Biochemist: The target is a C2 domain-containing protein from Strongyloidea, possibly just one domain of it.

Target sequence: MSHTIEISIAISDLAGVEHLARVNCVLWQNDTESEKNWRHLGTTNAAVVINRSVDFEDKISFKYVFEKAQLIKIDICRLHDGETASGSDDVVGSCIFKVDELIGSFGLQLRRSLL

Starting nanobody, numbered sequentially along the chain: QVQLVESGGGLVQAGGSLRLSCAASGNISGTKVYGWYRQTPGSQRELVATIAYFRFLPAGNTNYVDSVKGRFTISGDNAKNTVYLQMSSLKPEDTAVYYCNLALYKGSTPEASSYWGQGTQVTVSS

Predicted complex (target, then binder):
Amino acid sequence: MSHTIEISIAISDLAGVEHLARVNCVLWQNDTESEKNWRHLGTTNAAVVINRSVDFEDKISFKYVFEKAQLIKIDICRLHDGETASGSDDVVGSCIFKVDELIGSFGLQLRRSLL
Amino acid sequence: QVQLVESGGGLVQAGGSLRLSCAASGNISGTKVYGWYRQTPGSQRELVATIAYFRFLPAGNTNYVDSVKGRFTISGDNAKNTVYLQMSSLKPEDTAVYYCNLALYKGSTPEASSYWGQGTQVTVSS
């Protein structure tokens, strides 16, 4: 039995980018328990950083399976002039979380520090 | 399509307090950056304080110009699209027309849709 989950992403205190920089998020999933098996999950549209903060209008959907460990990695990517949501060389922050941590969280909200 | 209505200006003695209000209406979406600006005759309009609202972050991200830190507080009721400027310990140098601004950022474009109120006079007598 699987369920479809939608998540929304926001960032505060983002370091390493200028005011009005454009960023997006690239999401990866790993449901194999091997740290090497990241599969592309989704990519948000770009958004503009204001006062080191940004949120993304896009929602990212994926399947949740109760009996299966699922990890999500979120890479925050700075976009340069003329780029669309694809530049992995420009990762300015990253985080990993377990999907069951989100499902078990108060208010269905999970907060993680970027690395 | 967006209108801003300011209120709360007036005449006050030095050391006194005033609270300005700005109510926004219309089609308001995206990242919302409210700002209070002020202008004296013969000068450019200058920033006083901003408050930025994001969909999924804690209440309002604020910023202030140094000359008002500790004396002025910007706050808001985002559900009502209303922001306030609480001005305390007022000085004659704070005398100006105060304007409310709303800048709306949508998508990836760094240029905002910017809307201004008509201004409210604040006069601080010695």

Structural biologist: All the structures and binding outcomes here are computed, not measured.

Biochemist: T31W in the binder: good idea or bad idea for binding?

Structural biologist: Bad idea; predicted binding drops. T31, in CDR1, only grazes the target's I50 and D55. With tryptophan there, the binder cannot be placed reliably, so I can only infer that the big ring lacks room. The starting design remains the running best.

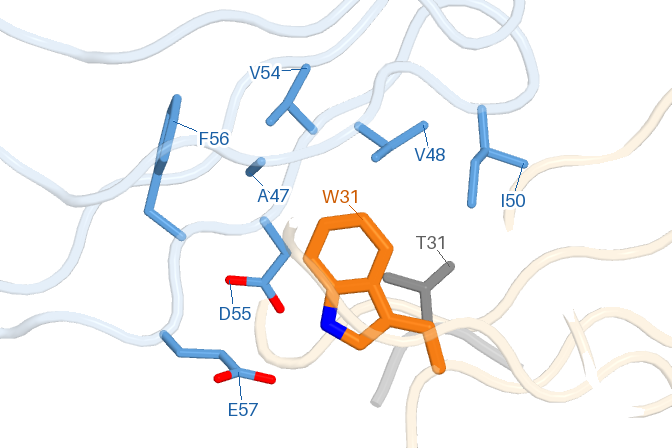
T31W near the target's I50 and D55, with the old side chain gray, the new one orange and target residues blue. These views use one predicted model apiece and draw its polar contacts as dashes; some don't hold up in repeat predictions, and the text doesn't count them.

Biochemist: Describe the binding consequence of the F54L plus G107R variant.

Structural biologist: Decline, as predicted. The binder's F54, in CDR2, lies against the target's I50, S53, V54 and D55, while G107, in CDR3, skims the target's A46, A47 and V48. The variant has no dependable pose, and I can't divide the blame between losing a ring and adding a long, charged side chain.

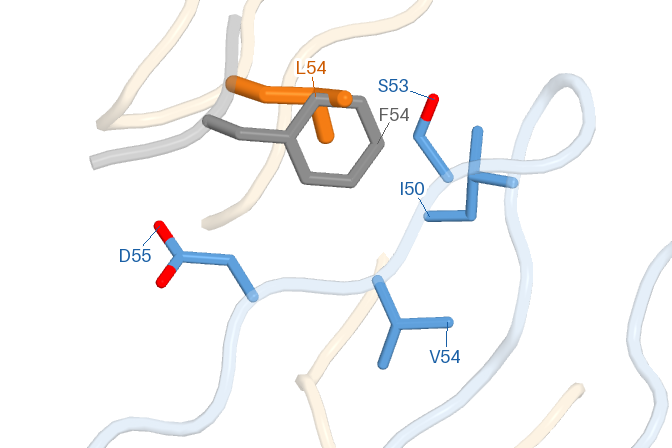
F54L with the target's I50, S53, V54 and D55.

Biochemist: Is binding lost with G107S?

Structural biologist: No, it's predicted to be preserved. Serine brushes the target's A46, A47 and V48 just as glycine does. A small side chain seems tolerated but adds nothing, so glycine stays.

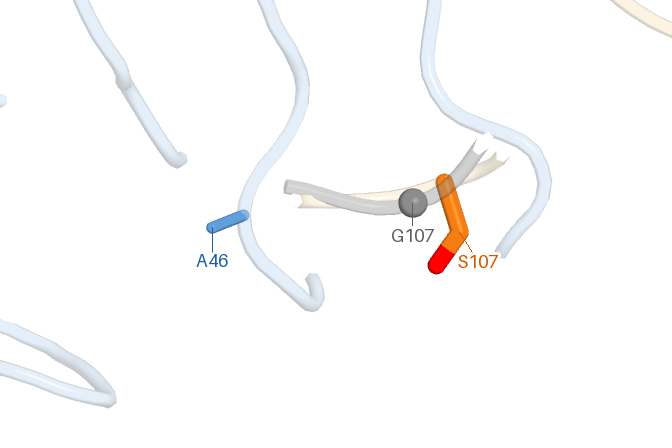
G107S beside the target's A46.

Biochemist: Should the variant with F56Y and P110L bind worse than the running best?

Structural biologist: No, it should bind better, according to the model. In CDR2, Y56 keeps phenylalanine's contacts with the target's S8 and D55, gives up A10, and gains a backbone hydrogen bond with D55. In CDR3, P110 hardly reaches the target's L20 and V48, whereas leucine settles against R22, A46, A47 and V48.

Nearby, the binder's Y105 trades the target's L20 for V48, and G107 gains a backbone hydrogen bond with the target's E57. Either edit could drive the gain, and both carry forward.

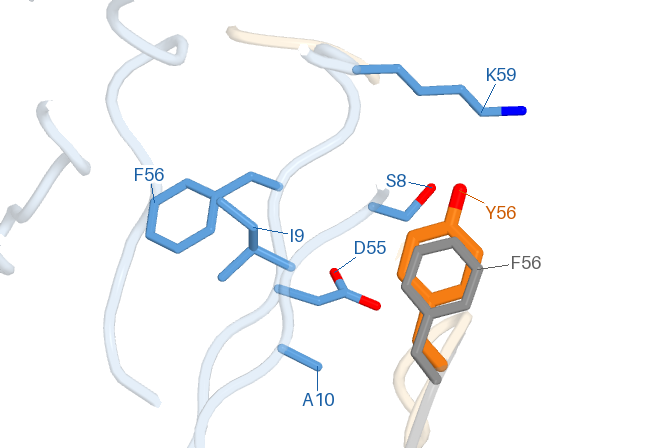
F56Y with the target's S8, A10 and D55.

Biochemist: How does L57G compare with the running best in affinity?

Structural biologist: Its predicted affinity falls far short. The binder's L57, in CDR2, rests on the target's A10, and with glycine no convincing complex emerges. Removing the side chain probably sacrifices a hydrophobic contact, and may loosen the loop too. We keep leucine.

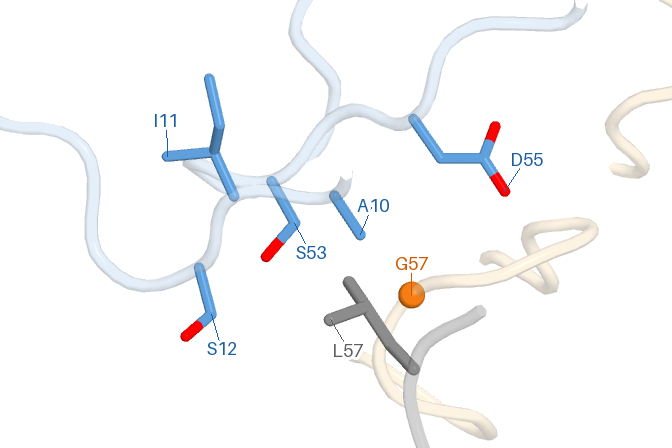
L57G near the target's A10, I11 and S12.

Biochemist: Does Y56W together with Y105E favour or disfavour binding?

Structural biologist: The pair strongly disfavours it in the prediction. The binder's Y56 touches the target's S8 and D55, and Y105 covers the target's V48 and I50. The variant's placement is uncertain. Glutamate would suit those greasy side chains poorly, and tryptophan might crowd its neighbours, but neither edit is isolated. Both tyrosines stay.

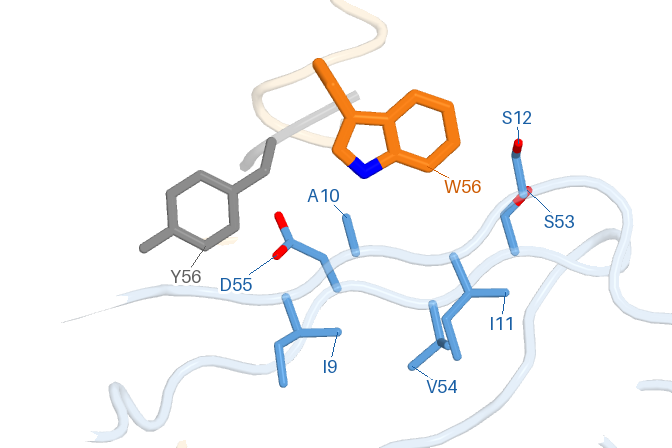
Y56W near the target's A10, S12 and D55.

Biochemist: What about T31V, good idea or bad?

Structural biologist: Good idea; predicted affinity rises, and this becomes the running best. Threonine lightly touches the target's I50 and D55, and valine only D55, so the contacts don't explain the gain. Valine replaces a hydroxyl with a methyl at nearly the same size, which might help the loop sit against the rest of the binder.

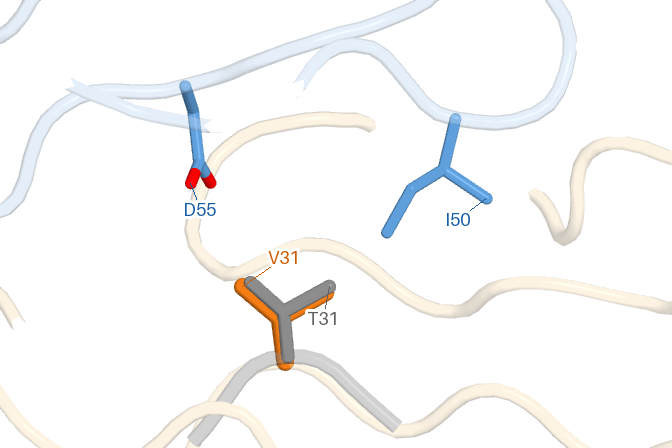
T31V with the target's I50 and D55.

Biochemist: And the predicted consequence of V31I?

Structural biologist: Decline. Isoleucine makes the same faint contact with the target's D55 as valine, so again the contacts offer no explanation. Taken with the tryptophan result, it suggests little room for anything larger than valine, which we keep.

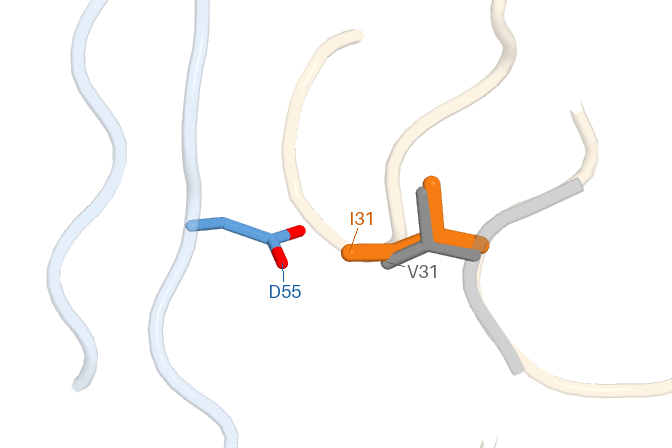
V31I beside the target's D55.

Biochemist: Is binding lost with A52H?

Structural biologist: Yes, predicted binding declines sharply. The binder's A52, in CDR2, sits just within reach of the target's I50 and N51. Histidine leaves the model without a trustworthy pose, perhaps because its ring cannot fit where a methyl does. Alanine stays.

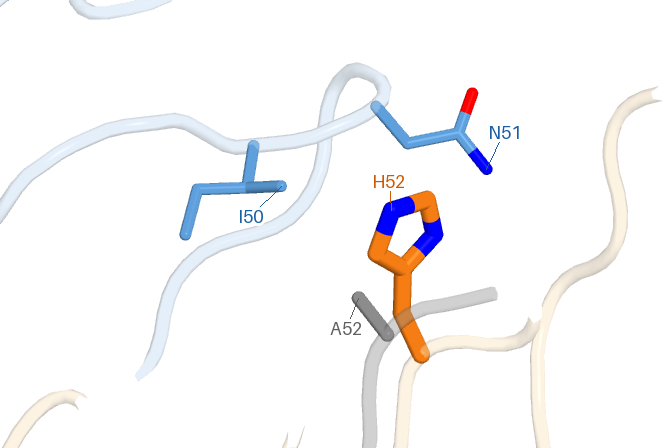
A52H near the target's I50 and N51.

Biochemist: Should F54L on its own bind worse than the running best?

Structural biologist: Yes, far worse in the model. Leucine still meets the target's S53, V54 and D55, but loses I50. It is hydrophobic like phenylalanine, yet apparently lacks the reach and flat face to span this patch. F54 stays.

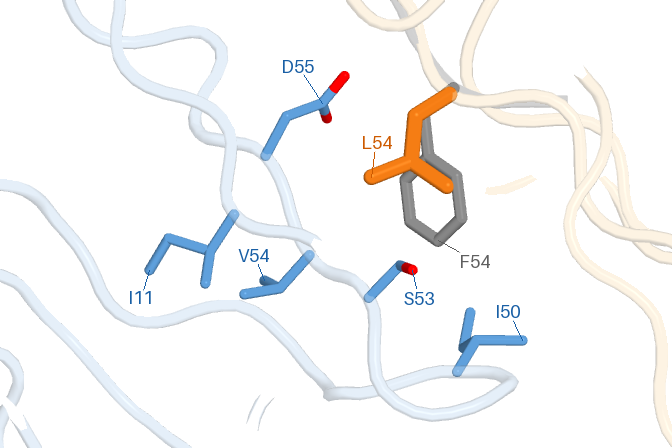
F54L with the target's I50, S53, V54 and D55.

Biochemist: How does A52G measure up against the running best?

Structural biologist: It falls well short in predicted affinity. Glycine keeps a glancing contact with the target's N51 but no longer reaches I50. That is a small change for so large a drop, so the methyl may also steady CDR2. With histidine faring badly too, alanine looks like a close fit, and it remains.

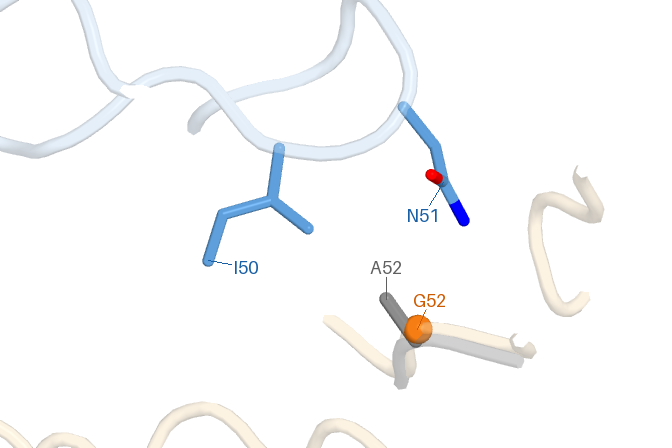
A52G beside the target's I50 and N51.

Biochemist: Does F54W favour or disfavour binding?

Structural biologist: It heavily disfavours predicted binding, so we keep phenylalanine. Tryptophan touches the same target residues, I50, S53, V54 and D55, which leaves the drop unexplained by contacts. My inference is that the site is particular about shape, and the larger ring fits awkwardly.

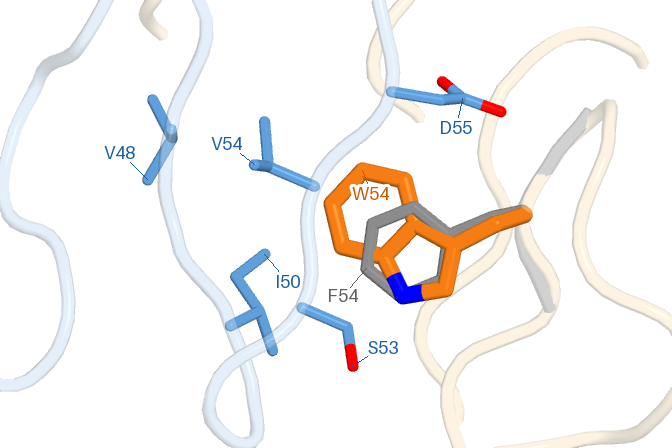
F54W among the target's V48, I50, S53, V54 and D55.

Biochemist: Is S108R a good or a bad idea for binding?

Structural biologist: A good one; modelled affinity rises. In the running best, S108 in CDR3 leans on the target's N45 and has a backbone hydrogen bond with E57. Arginine drops that bond but lies along the target's N45, E57 and D58, forming a salt bridge with D58. The binder's R55 also gains a salt bridge with the target's E57. A long, positive side chain plausibly suits this acidic loop, and the edit carries forward.

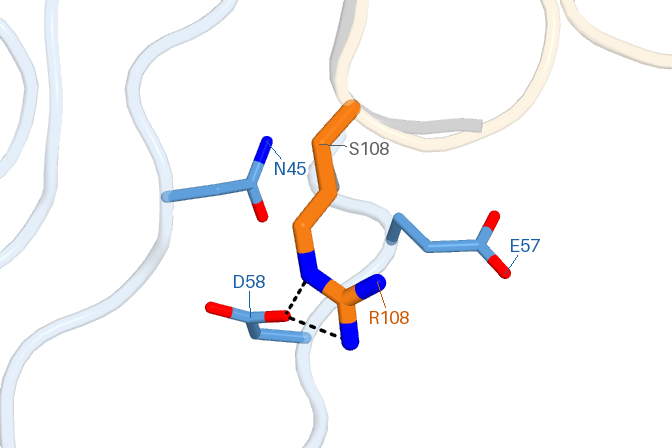
S108R with the target's N45, E57 and D58.

Biochemist: Sum up the binding consequence of F54Y.

Structural biologist: A steep predicted decline. Tyrosine hydrogen bonds to the target's backbone at I50 and S53 and keeps contact with S53, V54 and D55, but loses the packing against I50. New hydrogen bonds need not pay off: the hydroxyl must shed water and may nudge the ring out of place. F54 is retained.

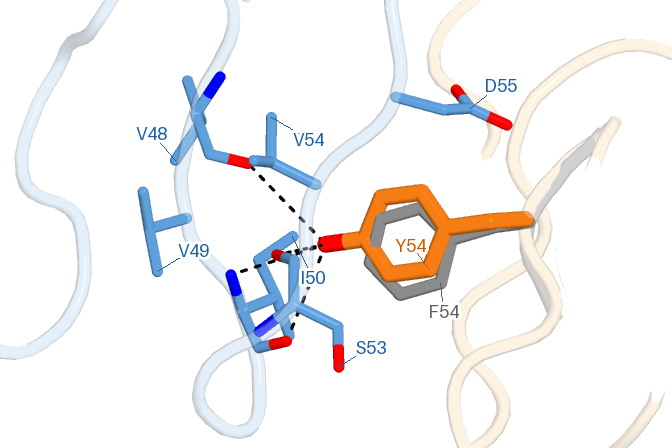
F54Y with the target's I50, S53, V54 and D55.

Biochemist: Do we lose binding with G107M?

Structural biologist: Yes, predicted binding falls a long way. By now G107 only skims the target's E57. Methionine presses against the target's A47, V48 and E57, with a backbone hydrogen bond to E57. The binder's Y56 also gains a hydrogen bond to the target's S8, and L57 reaches the target's I11.

However, the binder's R55 loses its packing against D55 and its salt bridge with E57, and Y105 comes off the target's V48. Since serine was tolerated, bulk probably shifts the binder at the expense of more valuable contacts. Glycine stays.

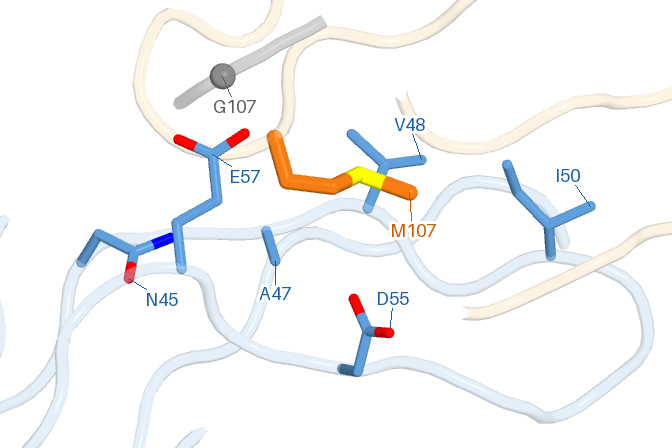
G107M near the target's A47, V48 and E57, with the old binder laid onto the new pose.

Biochemist: Should F54K bind worse than the running best?

Structural biologist: Yes, it is expected to bind much worse. The ring that spans the target's I50, S53, V54 and D55 is gone, and the model finds no reliable arrangement. Lysine might seem a partner for D55, but a flexible, charged chain probably cannot replace that snug nonpolar fit. We keep F54.

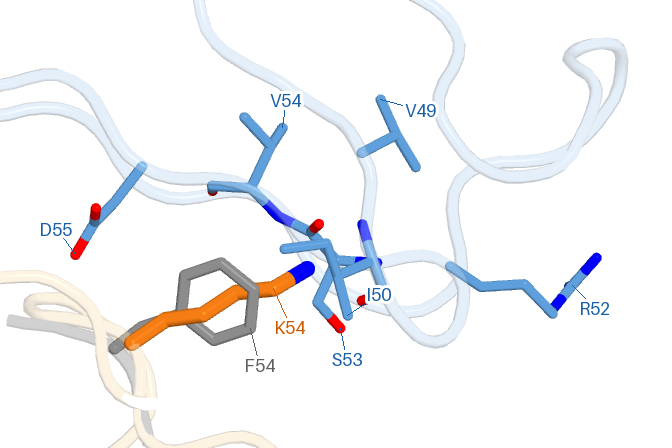
F54K near the target's I50, S53, V54 and D55, with the variant laid onto the earlier design's pose.

Biochemist: How does R108N compare with the running best in affinity?

Structural biologist: It falls short in the prediction. Asparagine still touches the target's N45, but loses the packing along E57 and D58 and offers D58 a hydrogen bond in place of the salt bridge. The bridge from the binder's R55 to the target's E57 goes too. That supports a role for arginine's length and charge, so R108 stays.

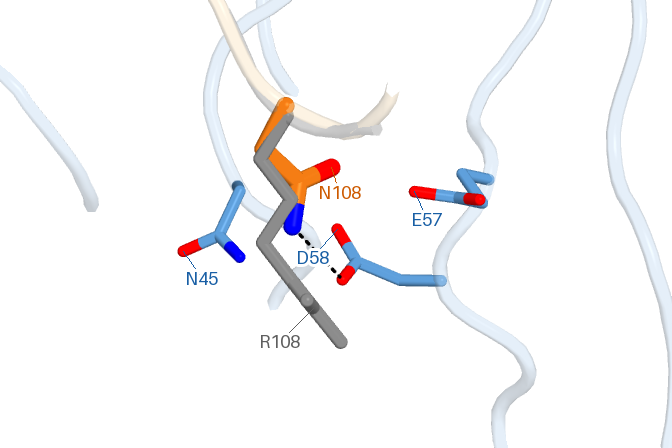
R108N with the target's N45, E57 and D58.

Biochemist: Does L110Y favour or disfavour binding?

Structural biologist: It disfavours binding, as modelled. Tyrosine holds on to the target's R22 and V48 but loses leucine's contacts with A46 and A47, and the binder's R108 slips off the target's E57. A branched aliphatic side chain seems to follow this surface better than a rigid ring. Leucine stays.

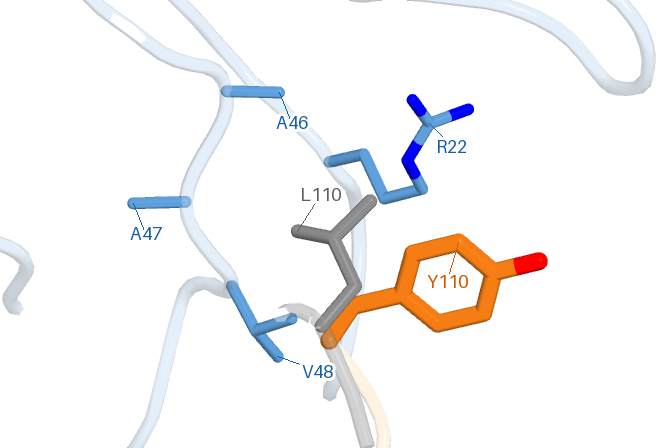
L110Y with the target's R22, A46, A47 and V48.

Biochemist: So which design is best overall?

Structural biologist: The one carrying T31V, F56Y, S108R and P110L. It is predicted to bind far better than the starting nanobody, and its interface is modelled with confidence.

Final sequence: QVQLVESGGGLVQAGGSLRLSCAASGNISGVKVYGWYRQTPGSQRELVATIAYFRYLPAGNTNYVDSVKGRFTISGDNAKNTVYLQMSSLKPEDTAVYYCNLALYKGRTLEASSYWGQGTQVTVSS

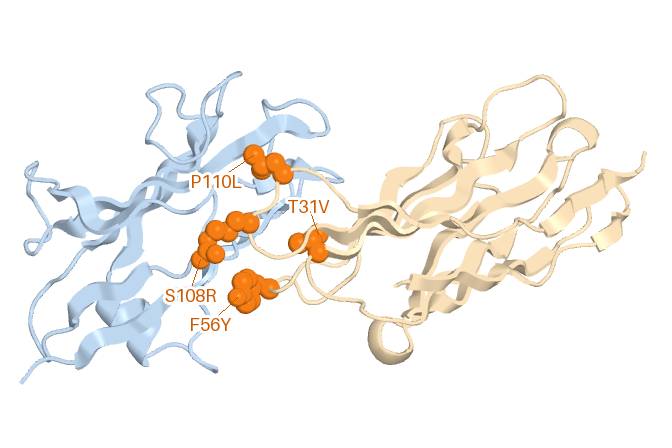
The whole final complex, with the target pale blue, the binder pale orange and the side chains that differ from the start as orange spheres.

Biochemist: What does this target want from a binder?

Structural biologist: The predictions favour nonpolar cover for the target's V48 and I50, supplied by the binder's V33, F54, Y105 and L110. Phenylalanine at 54 beats leucine, tryptophan, tyrosine and lysine by a wide margin. Leucine is preferred at 57, against the target's A10, and at 110, along R22 and A46 to V48. The binder's Y56 lies against the target's S8 and D55, though its benefit is never separated from that of L110.

They also favour positive charge facing the target's acidic residues, with the binder's R55 bridging to D55 and E57, and R108 to D58. The binder's T50 and N61 add hydrogen bonds around the target's N51 and S53, but neither is varied here.

At the binder's lightly touching positions, the predictions prefer small residues: valine at 31, alanine at 52, and glycine or serine at 107. Avoid bulk there, avoid stripping 52 or 57 down to glycine, and be wary of new contacts that displace the existing packing and salt bridges.